# Tuning a nanobody against a Marinobacter DUF2218 protein

The starting design was a 120-residue nanobody, and its target was a DUF2218 domain-containing protein from an unclassified Marinobacter.

Target sequence: MKKESPPVKTLQTIVAIEQPSLLLNRLCKHFRHKVPAEWDEHQGRVEFKPGLCLLTAEGNRLHILLEAETDSALESLKMILDIHIQRMARKEELELTWESAPT

Starting nanobody: EVQLAESGGGLVEPGGSLRLSCAASGRDVELYRMGWGRQAPGKQRELVATIIYSGFTEYVDSVKGRFTISRDNAKNTVYLQMNSLKPEDTAVYYCNAAILFSASEGDDSWGQGTQVTVSS

This is the structural model for those sequences.
């Protein structure tokens, strides 16, 4: 098969938080117990069954990019992140807005 | 890690309706994709409808427009409303749960099954 893979679908969000590297570490450390994950204080990569999650911590922001082959898989990834960010950020007012990202 | 209990199967005439229920129990049920599969005699079991905690659903083409999956998150119960039933829908129907981020493929949980028979 050529290098050209099927189009991936994407969603992204930005979490406004004072210590984005701390949240990055908490998320990736938790997921590492269950799925392949690699990260440092600025970037993270988590390979979920439905697809890929990429995290970037910069300033007071944690950027999260989700990639999957189907809308169903993207919704699953979104659900995973929504639940875990609520649990680990411990900010009840933290509401995530997801939007499509350029490929 | 999730226990599943199905109910609602039975005998119905073509064109009729049935509603299947599946109660799920266990920890972190909200992290599971829930669904219904079916297995007709001599065929492989296949998922026909799925739903996640947010309410996002998917259906196979053969049941679109006739079957509706829903979930009551407060009761951890998933329903399959089956309308306009055809003899081809005759099968054992199984509740299914799969954790969304599992690293292991094929680790789905399946219920014991409930028979649906569409016949005159």
């Amino acid at each position: 098969m050529k290098k050209e893979s099927p189009p991936v679908k994407t969603l992204q969000t930005i979490v406004a938080i004072e210590q984005p590297s701390l949240l990055l570490n908490r998320l990736c450390k938790h997921f590492r117990h269950k799925v392949p994950a690699e990260w440092d204080e600025h970037q993270g990569r988590v390979e979920f069954k439905p697809g890929l999650c990429l995290l970037t911590a910069e300033g007071n922001r944690l950027h999260i990019l989700l990639e999957a082959e189907t809308d169903s898989a993207l919704e699953s990834l979104k659900m995973i992140l929504d639940i875990h960010i609520q649990r680990m950020a411990r900010k009840e007012e933290l509401e995530l807005t997801w939007e499509s990202a350029p490929t | 890690e999730v226990q599943l209990a199905e109910s609602g199967g039975g005998l119905v005439e073509p064109g009729g309706s049935l509603r299947l229920s599946c109660a799920a129990s266990g920890r972190d049920v909200e992290l599971y994709r829930m669904g219904w599969g079916r297995q007709a005699p001599g065929k492989q079991r296949e998922l026909v409808a799925t739903i996640i905690y947010s309410g996002f659903t998917e259906y196979v083409d053969s049941v679109k427009g006739r079957f509706t999956i829903s979930r009551d998150n407060a009761k951890n119960t998933v329903y399959l409303q089956m309308n306009s039933l055809k003899p081809e829908d005759t099968a054992v129907y199984y509740c299914n749960a799969a954790i969304l981020f599992s690293a292991s493929e094929g680790d789905d949980s399946w219920g014991q099954g409930t028979q649906v028979t569409v016949s005159s």

Every structure and binding outcome here was predicted by computer, not measured. Residues are numbered sequentially along each chain, not by an antibody scheme.

The nanobody sat mainly against a helical stretch of the target, using all three binding loops. In CDR1, Asp28 and Glu30 formed salt bridges with target Arg87, Glu30 also leaned on target Ile83, and Leu31 nestled against target Ile83 and His84. In CDR2, Ile52, Tyr53 and Phe56 covered target Ser72, Glu75 and Met79, while Glu58 hydrogen-bonded to that serine. In CDR3, Leu100 rested on target Ser76, Met79 and Ile80, and Phe101 reached among target Lys34, Phe48, Ile80 and His84.

Each mutant was made from, and compared with, the best design so far, called the parent.

## 1. L31F and I52T

The way I see it, L31F with I52T was a large loss for predicted binding. In the parent, Leu31 had fitted against target Ile83 and His84, and Ile52 against target Glu75. The mutant could not be placed reliably, so its contacts were unknown. A rigid ring may have crowded the helix, or the smaller, polar threonine may have given up useful packing.

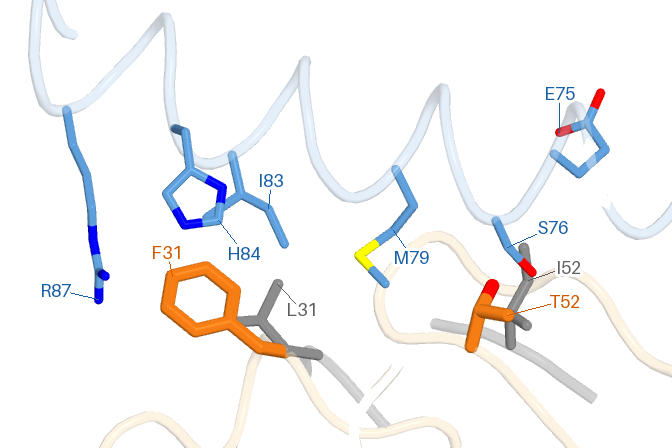
L31F and I52T near target Glu75, Ile83 and His84, with old side chains in gray, new ones in orange and target residues in blue. Throughout, dashed lines are the polar contacts of just the one model drawn; some don't hold up in repeat predictions, and the text doesn't count them.

## 2. D28Y and E58D

D28Y with E58D was predicted to be strongly unfavorable, and no dependable pose emerged. Tyrosine lacks the charge that had paired binder Asp28 with target Arg87. Aspartate keeps the charge of binder Glu58 but is one carbon shorter, perhaps too short to reach target Ser72. Either change could have been responsible.

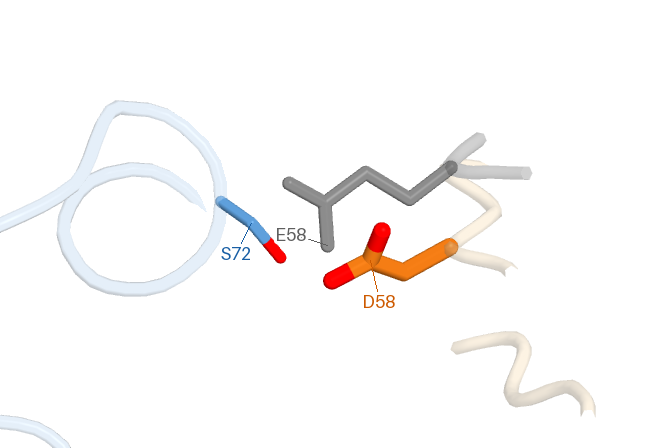
E58D beside target Ser72.

## 3. S54Y and F101W

My reading of the prediction is that S54Y with F101W greatly weakened binding. Binder Ser54 had only grazed target Glu75 and Met79, whereas Phe101 had been well surrounded at the site around target Phe48. Both changes added bulk, so crowding was plausible, but without a trustworthy pose neither could be singled out.

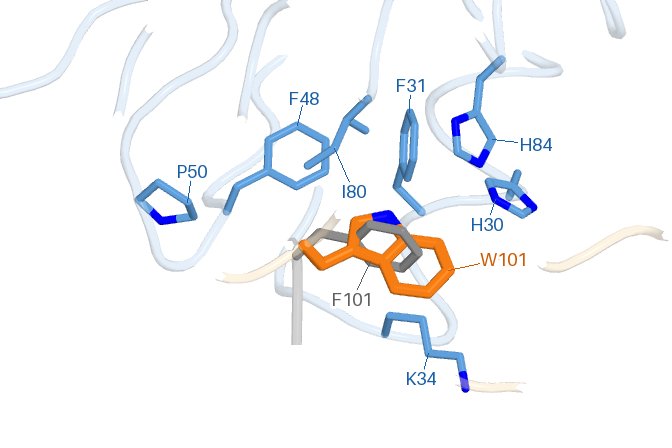
F101W among target Phe31, Lys34, Phe48, Ile80 and His84.

## 4. F56M and S104T

F56M with S104T came out as a loss for predicted binding. Binder Phe56 had lain against target Ser72 and Glu75, while Ser104 had just brushed target Lys49. The new arrangement was uncertain. Flexible methionine may have been a poor substitute for a flat ring, though threonine's extra methyl group could also have mattered.

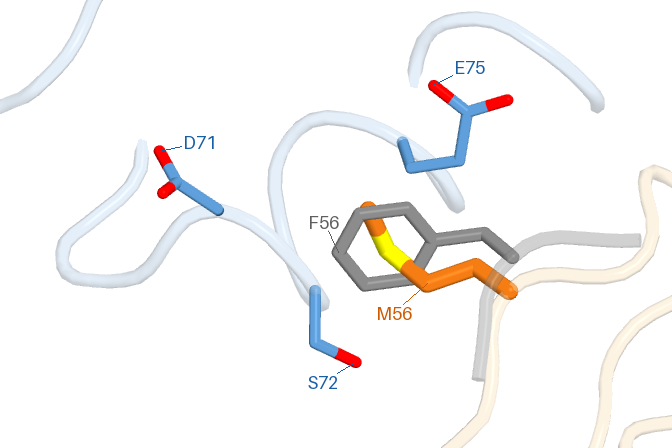
F56M near target Asp71, Ser72 and Glu75.

## 5. A103V and D108G

For A103V with D108G, the computed verdict was favorable. Binder Ala103 had skimmed target Lys34 and Val35, and valine instead lightly touched target Lys49, Pro50 and Ser76. Binder Asp108 had been in marginal contact with target Lys49, and glycine had no lasting partner.

Such faint contacts did not clearly explain the gain. Valine may have offered the proline more nonpolar surface, or glycine may have let CDR3 settle differently. Both changes were carried into the new parent.

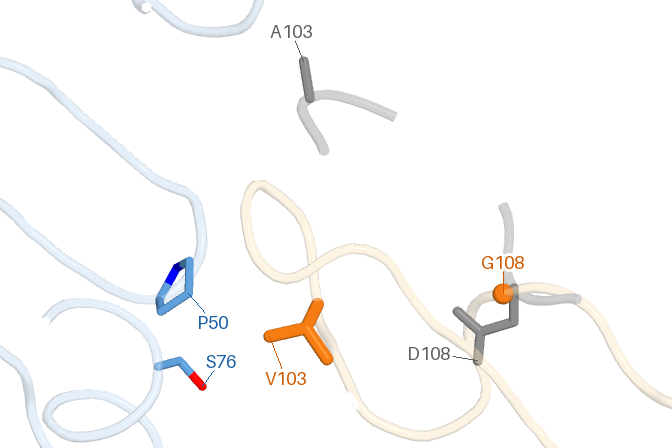
A103V and D108G with target Pro50 and Ser76, the old binder overlaid on the new pose.

## 6. L31I and S102T

L31I with S102T was expected to weaken binding sharply, and the mutant found no convincing placement. Binder Leu31 had pressed on target Ile83 and His84, while Ser102 had scarcely met target Lys49. Both replacements branch right next to the backbone, which may have spoiled the fit against the helix or the shape of a loop.

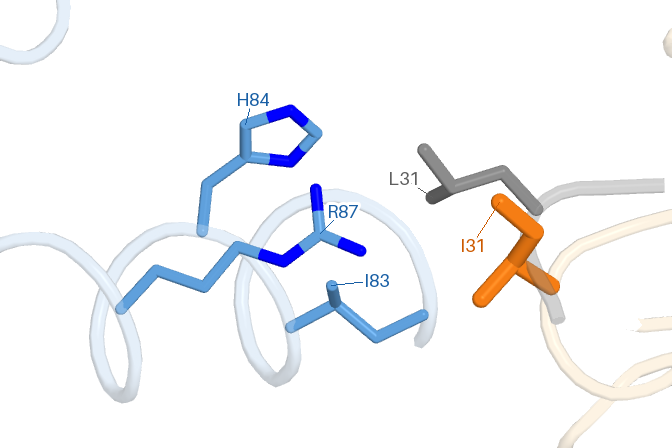
L31I overlaid on the parent's pose, near target Ile83, His84 and Arg87.

## 7. L31V and E58D

As I see it, L31V with E58D was a heavy loss for modelled binding. Both side chains became shorter, possibly pulling binder position 31 away from target Ile83 and His84, and position 58 out of hydrogen-bonding range of target Ser72. There was no reliable pose in which to check either idea.

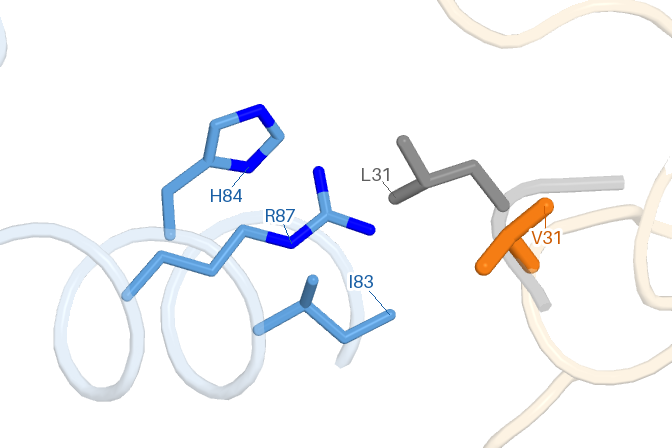
L31V overlaid on the parent's pose, beside target Ile83, His84 and Arg87.

## 8. S102F

Against this target, S102F was predicted to be favorable. Where serine had only brushed target Lys49, phenylalanine packed against both Val35 and Lys49. The ring probably suited the nonpolar valine and the hydrocarbon stem of the lysine. Nearby, binder Glu105 gained packing and a salt bridge with the same lysine, so part of the benefit may have been indirect. This mutant became the parent.

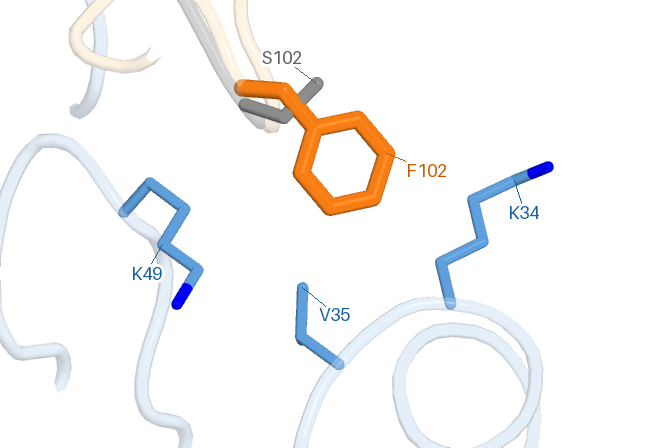
S102F beside target Lys34, Val35 and Lys49.

## 9. A98L and F101W

My reading is that A98L with F101W strengthened predicted binding. In this parent, Phe101 had contacted target Phe31, Lys34, Phe48, Ile80 and His84. Tryptophan settled against target Lys34, Val35 and Phe48, preserving a backbone-to-backbone hydrogen bond with target Lys49, while binder Phe102 eased away from that valine. Binder position 98 had no steady target contact before or after.

The broader ring may have suited this site, or Leu98 may have supported the loop from within. F101W had fared badly alongside S54Y in mutant 3, but both its companion and its parent differed here. Both changes were kept.

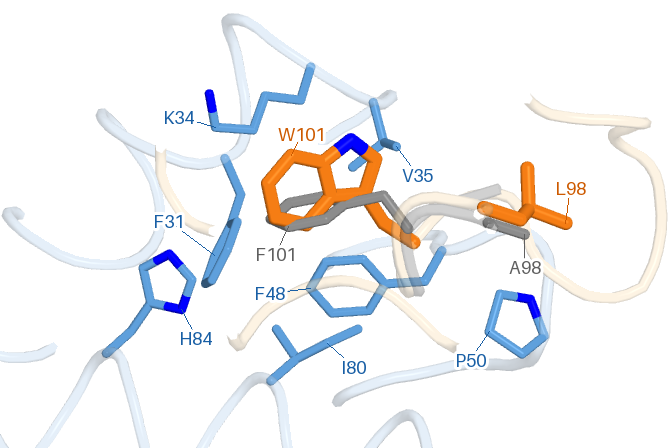
F101W and A98L, with target residues including Lys34, Val35, Phe48 and Ile80.

## 10. L31S

L31S was a large loss for computed binding, and it left the nanobody without a credible pose. Small, polar serine probably could not replace leucine's hydrophobic contact with target Ile83 and His84. Because the change came alone, it tied the loss directly to binder position 31.

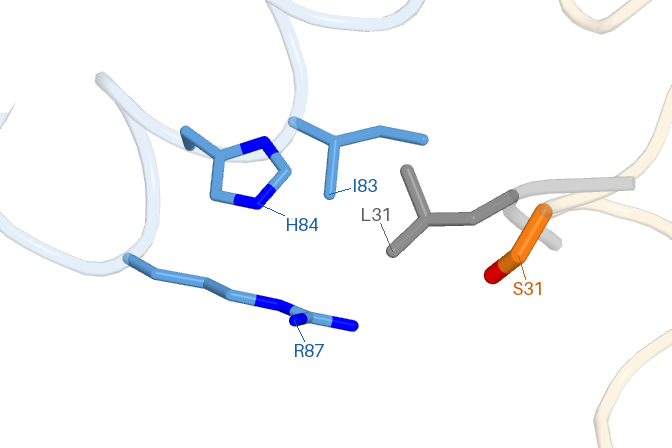
L31S overlaid on the parent's pose, facing target Ile83, His84 and Arg87.

## 11. L31M and F56Y

The prediction for L31M with F56Y was strongly unfavorable. Binder Met31 still met target Ile83 and His84, and Tyr56 still met target Ser72 and Glu75. However, the nanobody shifted, and its Trp101 lost its packing against target Val35. Methionine's different shape or tyrosine's added hydroxyl may have unsettled the wider fit even as the local partners stayed the same.

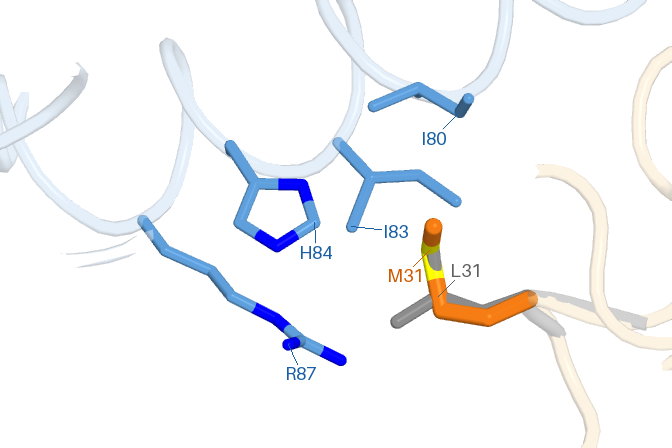
L31M near target Ile80, Ile83, His84 and Arg87.

## 12. L31Y and F102L

Going by the prediction, L31Y with F102L weakened binding severely. No clear pose remained. Tyrosine may have been too bulky for leucine's place against target Ile83 and His84. Meanwhile, binder position 102 lost a ring that had loosely bordered target Lys34, Val35, Lys49 and Pro50, so the blame could not be divided.

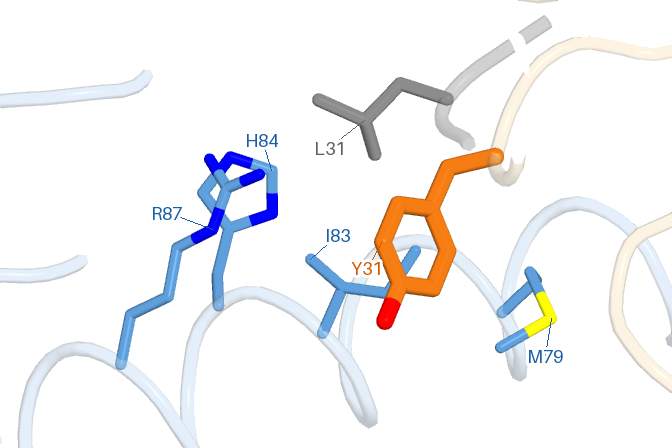
L31Y overlaid on the parent's pose, near target Met79, Ile83, His84 and Arg87.

## 13. S104W

To my eye, S104W was a major loss for predicted binding. Serine had lightly touched target Lys49 and Pro50, but tryptophan found no stable partner, although binder Trp101 gained contact with target Ile80. The contacts did not account for so large a drop. Perhaps this part of CDR3 needed a small residue to hold its shape.

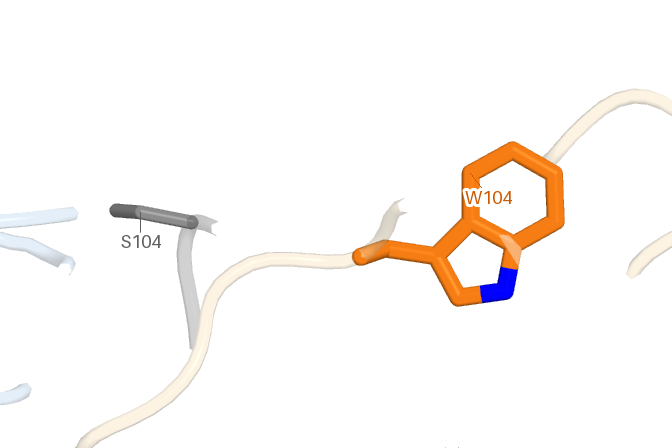
S104W with the old binder overlaid on the new pose and no target residue close enough to draw.

## 14. F102I

F102I was computed to be unfavorable. Phenylalanine had made glancing contact with target Lys34, Val35, Lys49 and Pro50, whereas isoleucine reached only Lys49 and Pro50. Since both side chains are hydrophobic, the result suggested that the ring's shape and reach mattered, even where contact was light.

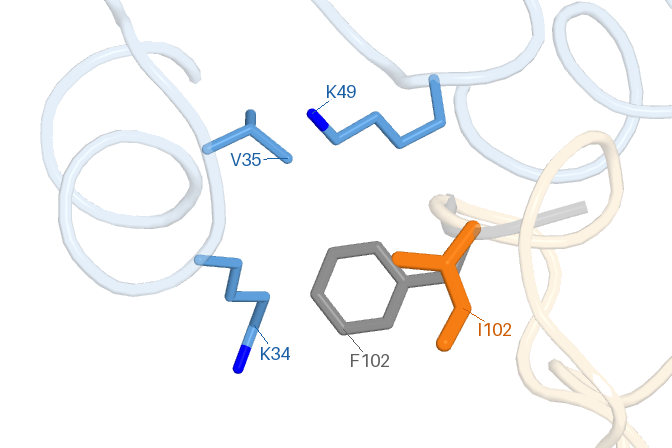
F102I beside target Lys34, Val35 and Lys49.

## 15. W101V and S104I

My take is that W101V with S104I greatly weakened modelled binding. Binder Val101 kept the contact with target Phe48 and the backbone bond to Lys49, but traded target Lys34 and Val35 for Pro50, Ser76 and Ile80. Binder Ile104 lost serine's light touch on target Lys49 and Pro50. The pose moved, and binder Leu100 lost its seat on target Ser76, Met79 and Ile80, suggesting that the disturbance had spread along CDR3.

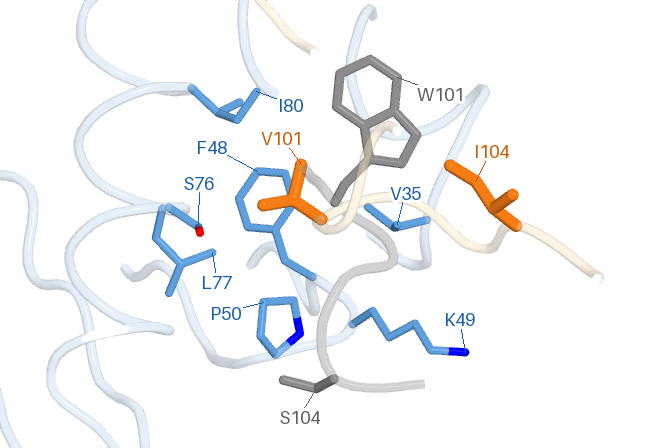
W101V and S104I with target Val35, Phe48, Lys49, Pro50, Ser76 and Ile80.

## 16. W101V

W101V alone was a large loss for predicted binding. Valine lay against target Phe48 and Ile80 and retained the backbone bond to Lys49, but gave up Lys34 and Val35. Binder Phe102 picked up packing against target Lys34, yet Leu100 lost it with target Met79 and Ile80, as did Glu105 with target Lys49. A large ring at position 101 apparently helped to hold its neighbors in place.

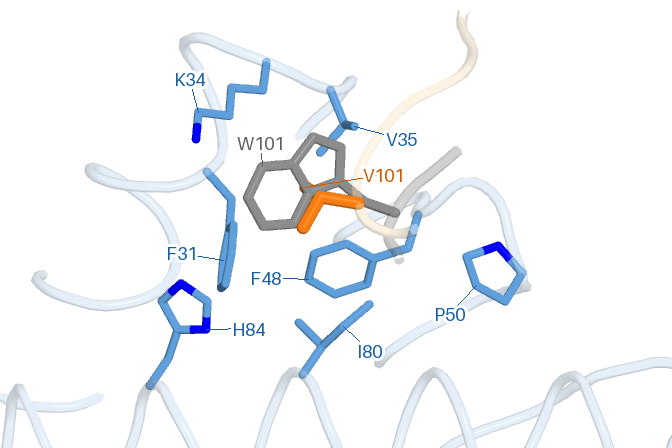
W101V among target Lys34, Val35, Phe48 and Ile80.

## The resulting design

The best design was mutant 9, which carried A98L, F101W, S102F, A103V and D108G, all in CDR3. It was predicted to bind far better than the start, with a confidently modelled interface.

Final sequence: EVQLAESGGGLVEPGGSLRLSCAASGRDVELYRMGWGRQAPGKQRELVATIIYSGFTEYVDSVKGRFTISRDNAKNTVYLQMNSLKPEDTAVYYCNALILWFVSEGDGSWGQGTQVTVSS

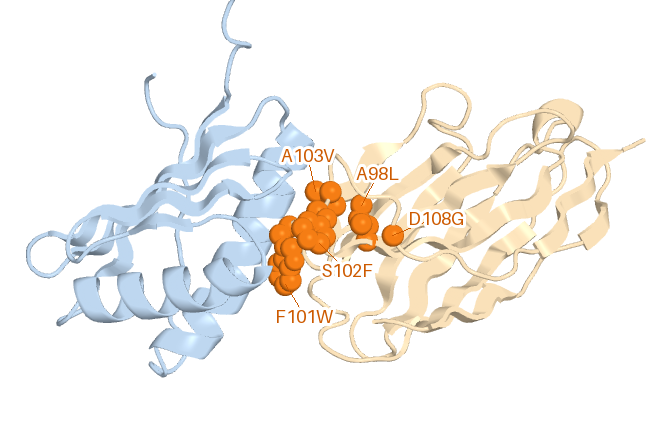
The final complex, with the target in pale blue, the binder in pale orange and side chains that differ from the start as orange spheres.

## What this target wants

Along the target helix, the predictions favored keeping the original contacts. The clearest case was binder Leu31 against target Ile83 and His84: every mutant that replaced it fared far worse, though only serine was tested alone. The best design also kept acidic residues at 28 and 30 for target Arg87, Glu58 for target Ser72, and hydrophobic or aromatic residues at 52, 53, 56 and 100 over the helix from Ser72 to Ile80. Those positions were changed only in pairs or not at all, so their individual needs were less certain.

In CDR3, the predictions favored a large aromatic at 101, with tryptophan, accompanied by Leu98, lying against target Lys34, Val35 and Phe48 and bonding through its backbone to Lys49. They preferred phenylalanine at 102 to serine or isoleucine. Binder Val103, which arrived together with Gly108, ended up resting on target Pro50, and Glu105 supplied a negative charge for target Lys49.

The changes to avoid, by these predictions, were replacing binder Leu31, shrinking position 101 to valine, removing the ring at 102 and putting a bulky residue in place of Ser104.